# Reading a minibinder interface on xanthine phosphoribosyltransferase

The target is xanthine phosphoribosyltransferase from Campylobacterota, possibly a single domain of it, and the binder is a helical protein of 94 residues. All structures and all shifts in binding described here come from computation, and no experiment has checked them.

Target sequence: MRYYSCDELIKDAKMLCQMIDEPFDAILAVARGGLTLAHLLAECLEIRDVFTVTSQGYEGYKKLSCIQLGTLPDLGKRKNILIVDDIIDSGDTIAHLLKTIKECYPKKNFKVASLFFKKDASVQPDFSIHEAKEWIDFFWTRDMHDFNDR

Starting design: SRVLRLIEEAIEALERIIREGEGDPAFFARKLEELRELREILRRGRFTERDFDELMKVAVKAQGRAMRNGIREEAEPFLEMIESYDELLREVRQ

The binder rests on the target through helices 3 and 4. From helix 3, V60 and Q63 lie against a target helix carrying M15, Q18 and M19, while K61 hydrogen-bonds to the backbone of Q18. M67 nestles among the target's loop residues F117, P125 and S128, and R65 and R68 face the acidic pair D21 and E22. From helix 4, L79 meets the target's F117, E83 its H130, and Y85 its K11 and M15. Binder residues E76 and D86 form salt bridges with target K119 and K11, respectively.

Each candidate is made from the best design so far, called the template, and compared with it. The binder residues discussed lie between positions 27 and 86, and residues outside that range are the target's.

## 1. F27L and K61N

With F27L and K61N, the modelled interface deteriorates sharply. F27, in helix 2, only grazes target D21, and leucine loses even that. Asparagine at 61 gives up the hydrogen bond to the Q18 backbone and merely brushes Q18 and M19. The shorter side chain may lack the reach, although the edits cannot be judged separately.

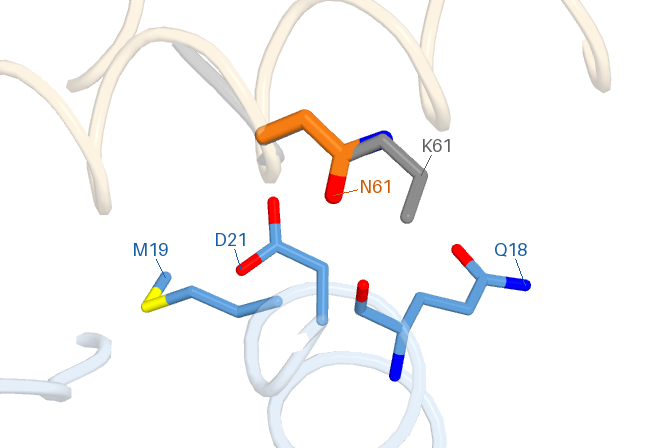
K61N near target Q18, M19 and D21, with the old side chain gray, the new one orange and the target's residues blue. Here and below, any dashes link polar atoms that lie close in one sampled model; the discussion ignores those that don't recur across predictions.

## 2. V60F and R72N

The candidate carrying V60F and R72N underperforms in silico. Phenylalanine meets the same target residues as valine, M15, Q18 and M19, so its bulk finds no new partner. In helix 4, N72 loses the arginine's hydrogen bond to the K119 backbone and most of its contact with Q124. E83 also leaves H130 for the backbone of E131. Either edit could be responsible.

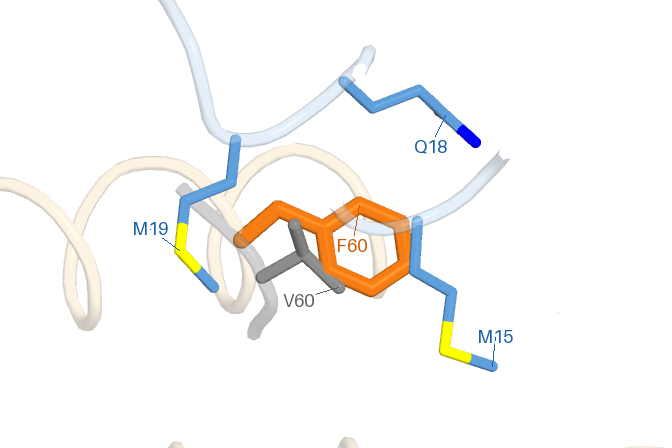
V60F beside target M15, Q18 and M19.

## 3. V60A and S84A

V60A and S84A together improve the modelled interface. Alanine at 60 retains only target M19, position 84 stays clear of the target, and M67 gains F127. A smaller residue may let helix 3 settle differently, and alanine favors helices more than valine or serine does. Both edits enter the template.

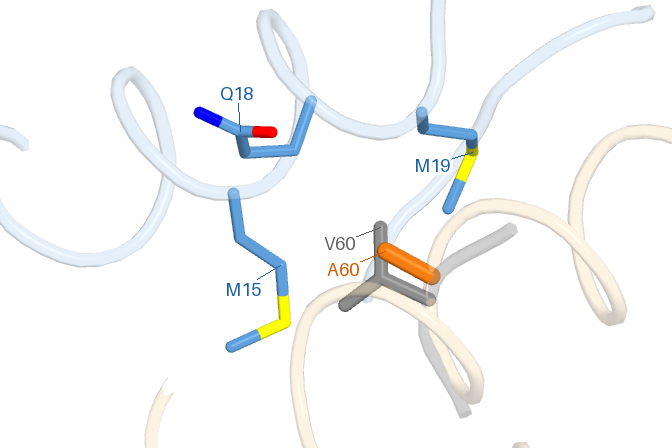
V60A beside target M15, Q18 and M19.

## 4. G64A and L79V

Combining G64A with L79V gives a candidate that underperforms badly in silico. Position 64 touches the target only lightly as either residue. L79 lies against the ring of target F117, which the shorter valine hardly reaches. Helix 3 also trades partners: K61 loses its bond to Q18 and pairs with D21, which R65 releases. Lost hydrophobic contact and a helix nudged by the added methyl are both plausible causes.

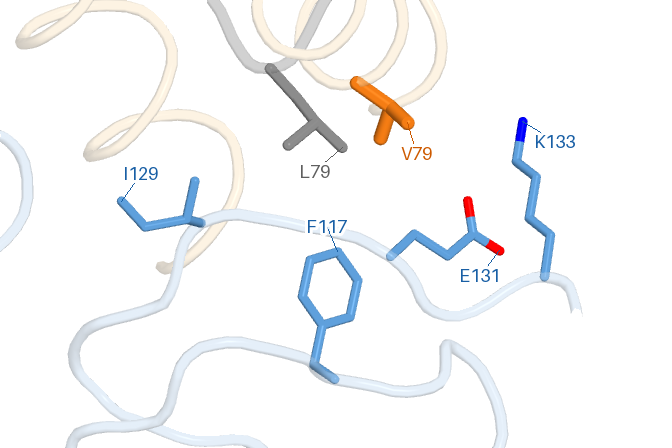
L79V with target F117, I129, E131 and K133.

## 5. Q63N and M67L

After Q63N and M67L, the modelled interface deteriorates severely, and the binder can no longer be placed reliably. In the template, Q63 rests on target M19, while M67 lies among F117, P125, D126, F127 and S128. Both replacements are shorter, and branched leucine may fit poorly where flexible methionine does. Without a trustworthy structure, this remains conjecture.

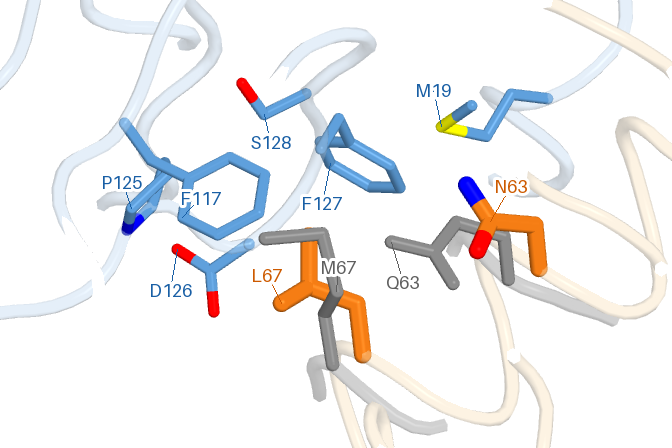
M67L and Q63N with target M19, F117, P125, D126, F127 and S128.

## 6. K57G and A59V

The candidate with K57G and A59V, both in helix 3, outperforms the template in silico. Glycine gives up most of the lysine's contact with target Q18, and position 59 engages the target neither before nor after. The contacts do not explain the gain. Both edits are carried forward.

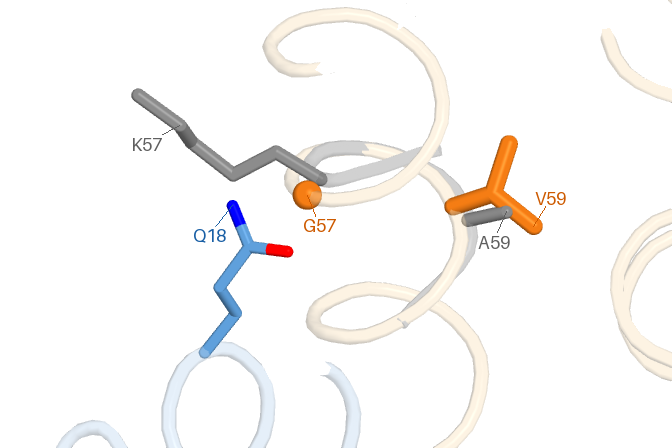
K57G and A59V with target Q18.

## 7. A29R, V58T and A66M

A29R, V58T and A66M make the modelled interface deteriorate. None of these positions, in helices 2 and 3, holds a lasting contact with the target in either form. Elsewhere, Q63 loses target M19, while M56 gains M15 and R68 bonds to the D126 backbone. The effect is presumably indirect, perhaps through the binder's own packing.

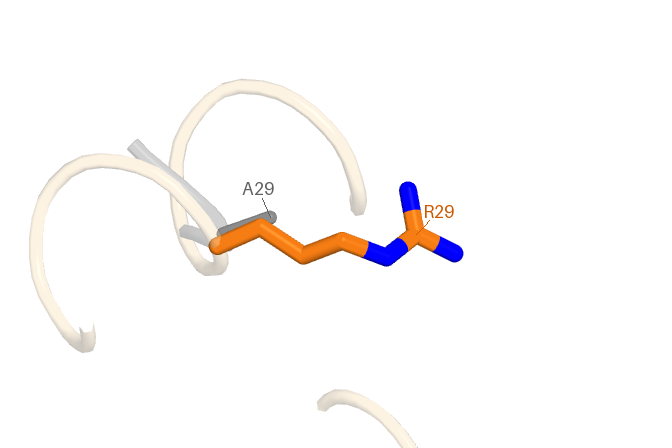
A29R, with no target residue close enough to be drawn.

## 8. R72Q, E83M and D86G

With R72Q, E83M and D86G, all in helix 4, the candidate underperforms by a wide margin in silico. Q72 only skims target Q124, M83 loses the hydrogen bond to H130, and G86 has no carboxylate to pair with K11. L79 also comes away from F117. Removing polar anchors along one helix probably loosens it, and glycine may destabilize the helix itself.

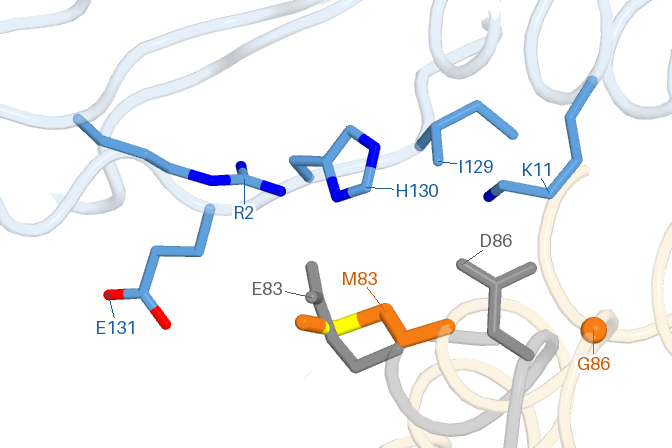
E83M and D86G with target R2, K11, I129, H130 and E131.

## 9. A60V and L79H

A60V and L79H leave the modelled interface essentially unchanged, so the template stays. Valine recovers target M15 and Q18, and histidine keeps F117 while adding H130. Meanwhile M67 loses F117, and E76 moves away from both its partner K119 and the like-charged E131. Gains and losses may cancel. Histidine's ring evidently reaches F117 better than valine did in candidate 4.

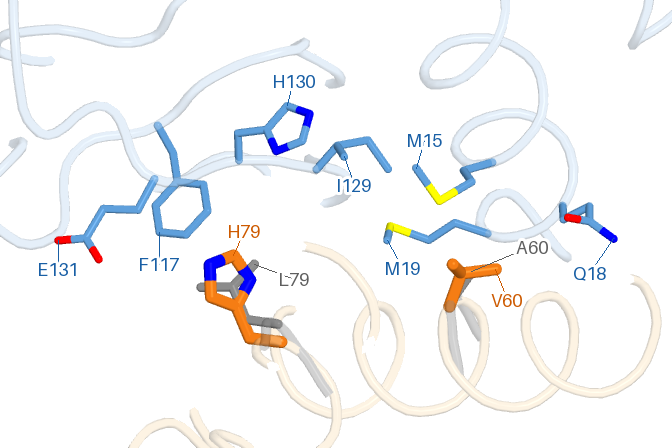
L79H and A60V with target M15, Q18, M19, F117, I129, H130 and E131.

## 10. M67D, I82Y and Y85L

The modelled interface deteriorates greatly under M67D, I82Y and Y85L. Aspartate abandons the methionine's site and only grazes target S128, as might be expected of a short, charged group facing phenylalanine and proline rings. L85 loses the tyrosine's hold on K11 and M15, and the R68–E22 and E76–K119 salt bridges disappear. Y82 keeps M15 and adds a hydrogen bond to Q18, which does not rescue the combination.

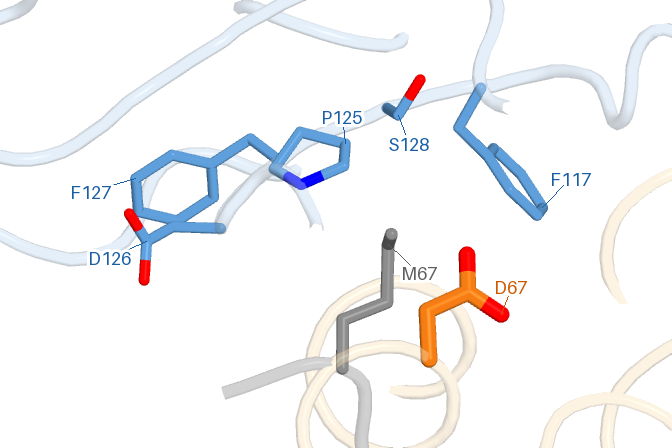
M67D with target F117, P125, D126, F127 and S128.

## 11. A60L and G64A

A60L paired with G64A underperforms in silico. Leucine spreads over target M15, Q18 and M19, and A64 now rests on M19. However, Q63 loses M19, M67 loses F127, and R68 loses its salt bridge to D21. Added bulk on this face of helix 3 may push its neighbors off their partners, so more contact at the edited site need not help.

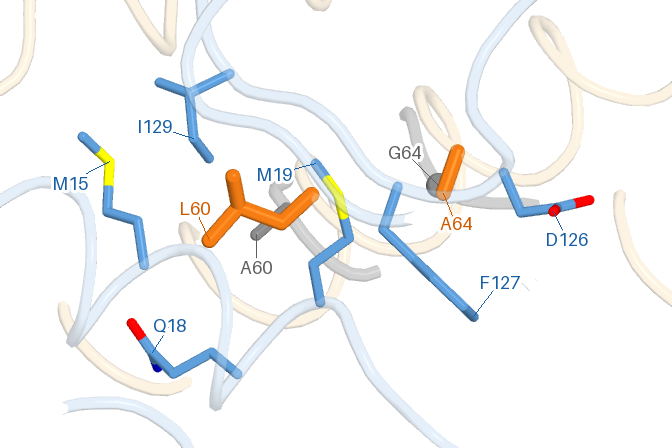
A60L and G64A with target M15, Q18, M19, D126, F127 and I129.

## 12. R65N and Y85M

R65N and Y85M bring a steep deterioration of the modelled interface. Short, neutral asparagine cannot replace the arginine's salt bridge to target D21. Methionine at 85 still lies against K11 and M15. The broken charge pair is the more visible explanation, although the tyrosine's broad ring may matter too.

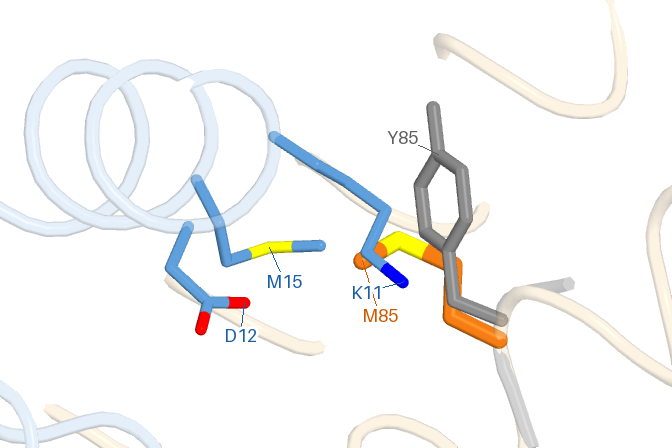
Y85M beside target K11, D12 and M15.

## 13. F27D, R65F and M67P

The candidate bearing F27D, R65F and M67P underperforms drastically in silico, and no dependable arrangement of the complex emerges. Chemistry suggests several causes. F27D puts an acid at a position near target D21, and R65F removes a positive partner of that same residue. Proline lacks the methionine's reach and tends to break a helix.

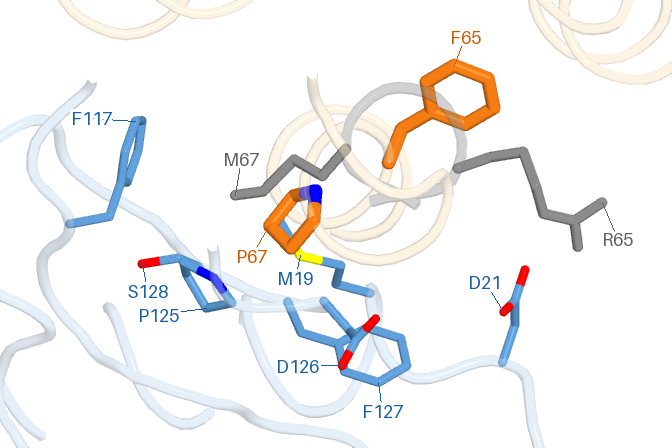
M67P and R65F, laid onto the earlier design's pose, with target M19, D21, F117, P125, D126, F127 and S128.

## 14. M67H and D86W

With M67H and D86W, the modelled interface deteriorates heavily. Histidine keeps target F117 and hydrogen-bonds to the P125 backbone, but loses F127 and S128. Tryptophan lies against D7 and K11 at the cost of the salt bridge. The K61–Q18 and R68–E22 links also go. The new rings seem to be poor substitutes for a flexible chain and a matched charge.

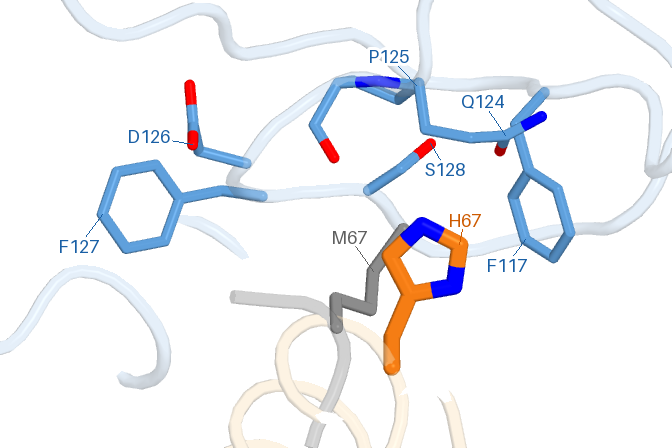
M67H with target F117, Q124, P125, D126, F127 and S128.

## 15. M67F and R68E

M67F with R68E falls far short of the template in silico. Phenylalanine retains only target F117, suggesting that hydrophobicity alone is not enough at 67. The charge reversal at 68 gains a salt bridge to K111, but loses those to D21 and E22 and sets an acid close to E22. R65 releases D21 as well, leaving the acidic loop without either arginine.

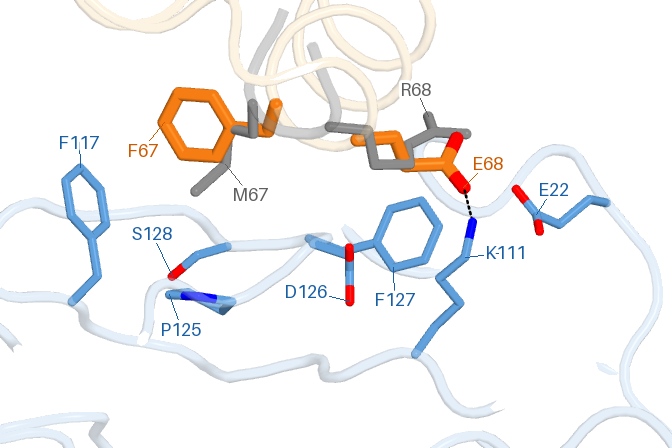
R68E and M67F with target E22, K111, F117, P125, D126, F127 and S128.

## 16. A66M, A75M and M81L

A66M, A75M and M81L yield a candidate that outperforms the template in silico, and all are kept. M75 extends from helix 4 to target F117, which the alanine did not reach, while positions 66 and 81 stay off the target. Q63 gains hydrogen bonds to the backbone of S128 and I129, and E83 gains a salt bridge with R2. Fuller burial of F117 is a plausible reason, though no candidate isolates it. A66M also appears in candidate 7, so it does not ensure a gain.

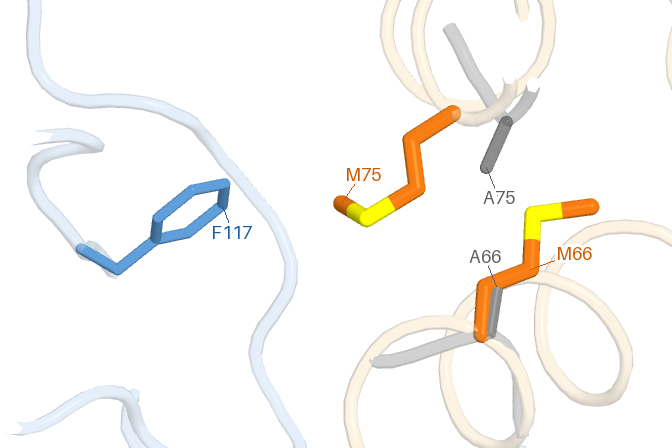
A75M and A66M with target F117.

## The resulting design

Candidate 16 is the best overall. It carries K57G, A59V, V60A, A66M, A75M, M81L and S84A. Its interface is predicted with confidence, and it greatly outperforms the starting design in silico.

Final design: SRVLRLIEEAIEALERIIREGEGDPAFFARKLEELRELREILRRGRFTERDFDELMGVVAKAQGRMMRNGIREEMEPFLELIEAYDELLREVRQ

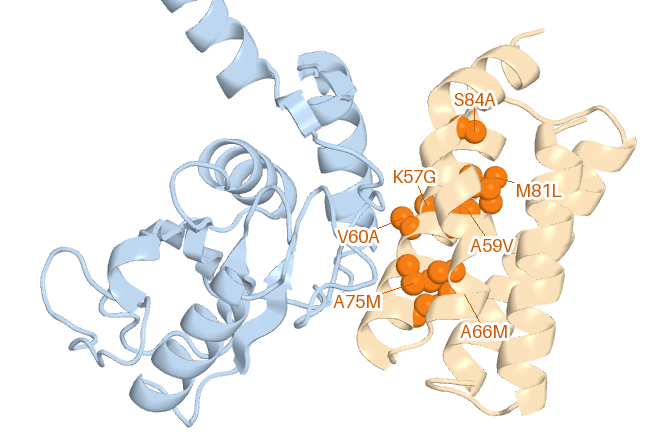
The whole final complex, with the target pale blue, the binder pale orange and the side chains that differ from the start shown as orange spheres.

## What this target wants

Because the edits come in groups, these preferences are inferences. The predictions favor long nonpolar side chains around target F117: methionine at binder positions 67 and 75, and leucine at 79, where histidine appears tolerable. M67 also reaches P125, F127 and S128, and every candidate replacing it fares much worse.

Against the target helix bearing M15 and M19, the predictions favor small residues at 60 and 64, with I82 and Y85 covering M15. Alanine or valine serves at 60, and glycine is preferred at 64.

The favored polar residues have both reach and complementary chemistry. R65 and R68 meet the acidic loop at D21 and E22, K61 and Q63 bond to target backbone, and R72 rests on Q124. E76 pairs with K119, E83 with R2 and H130, and D86 with K11.

The predictions argue against shortening these side chains or removing their charges, crowding positions 60 and 64, shrinking 79 to valine, and putting a branched, cyclic or acidic residue at 67.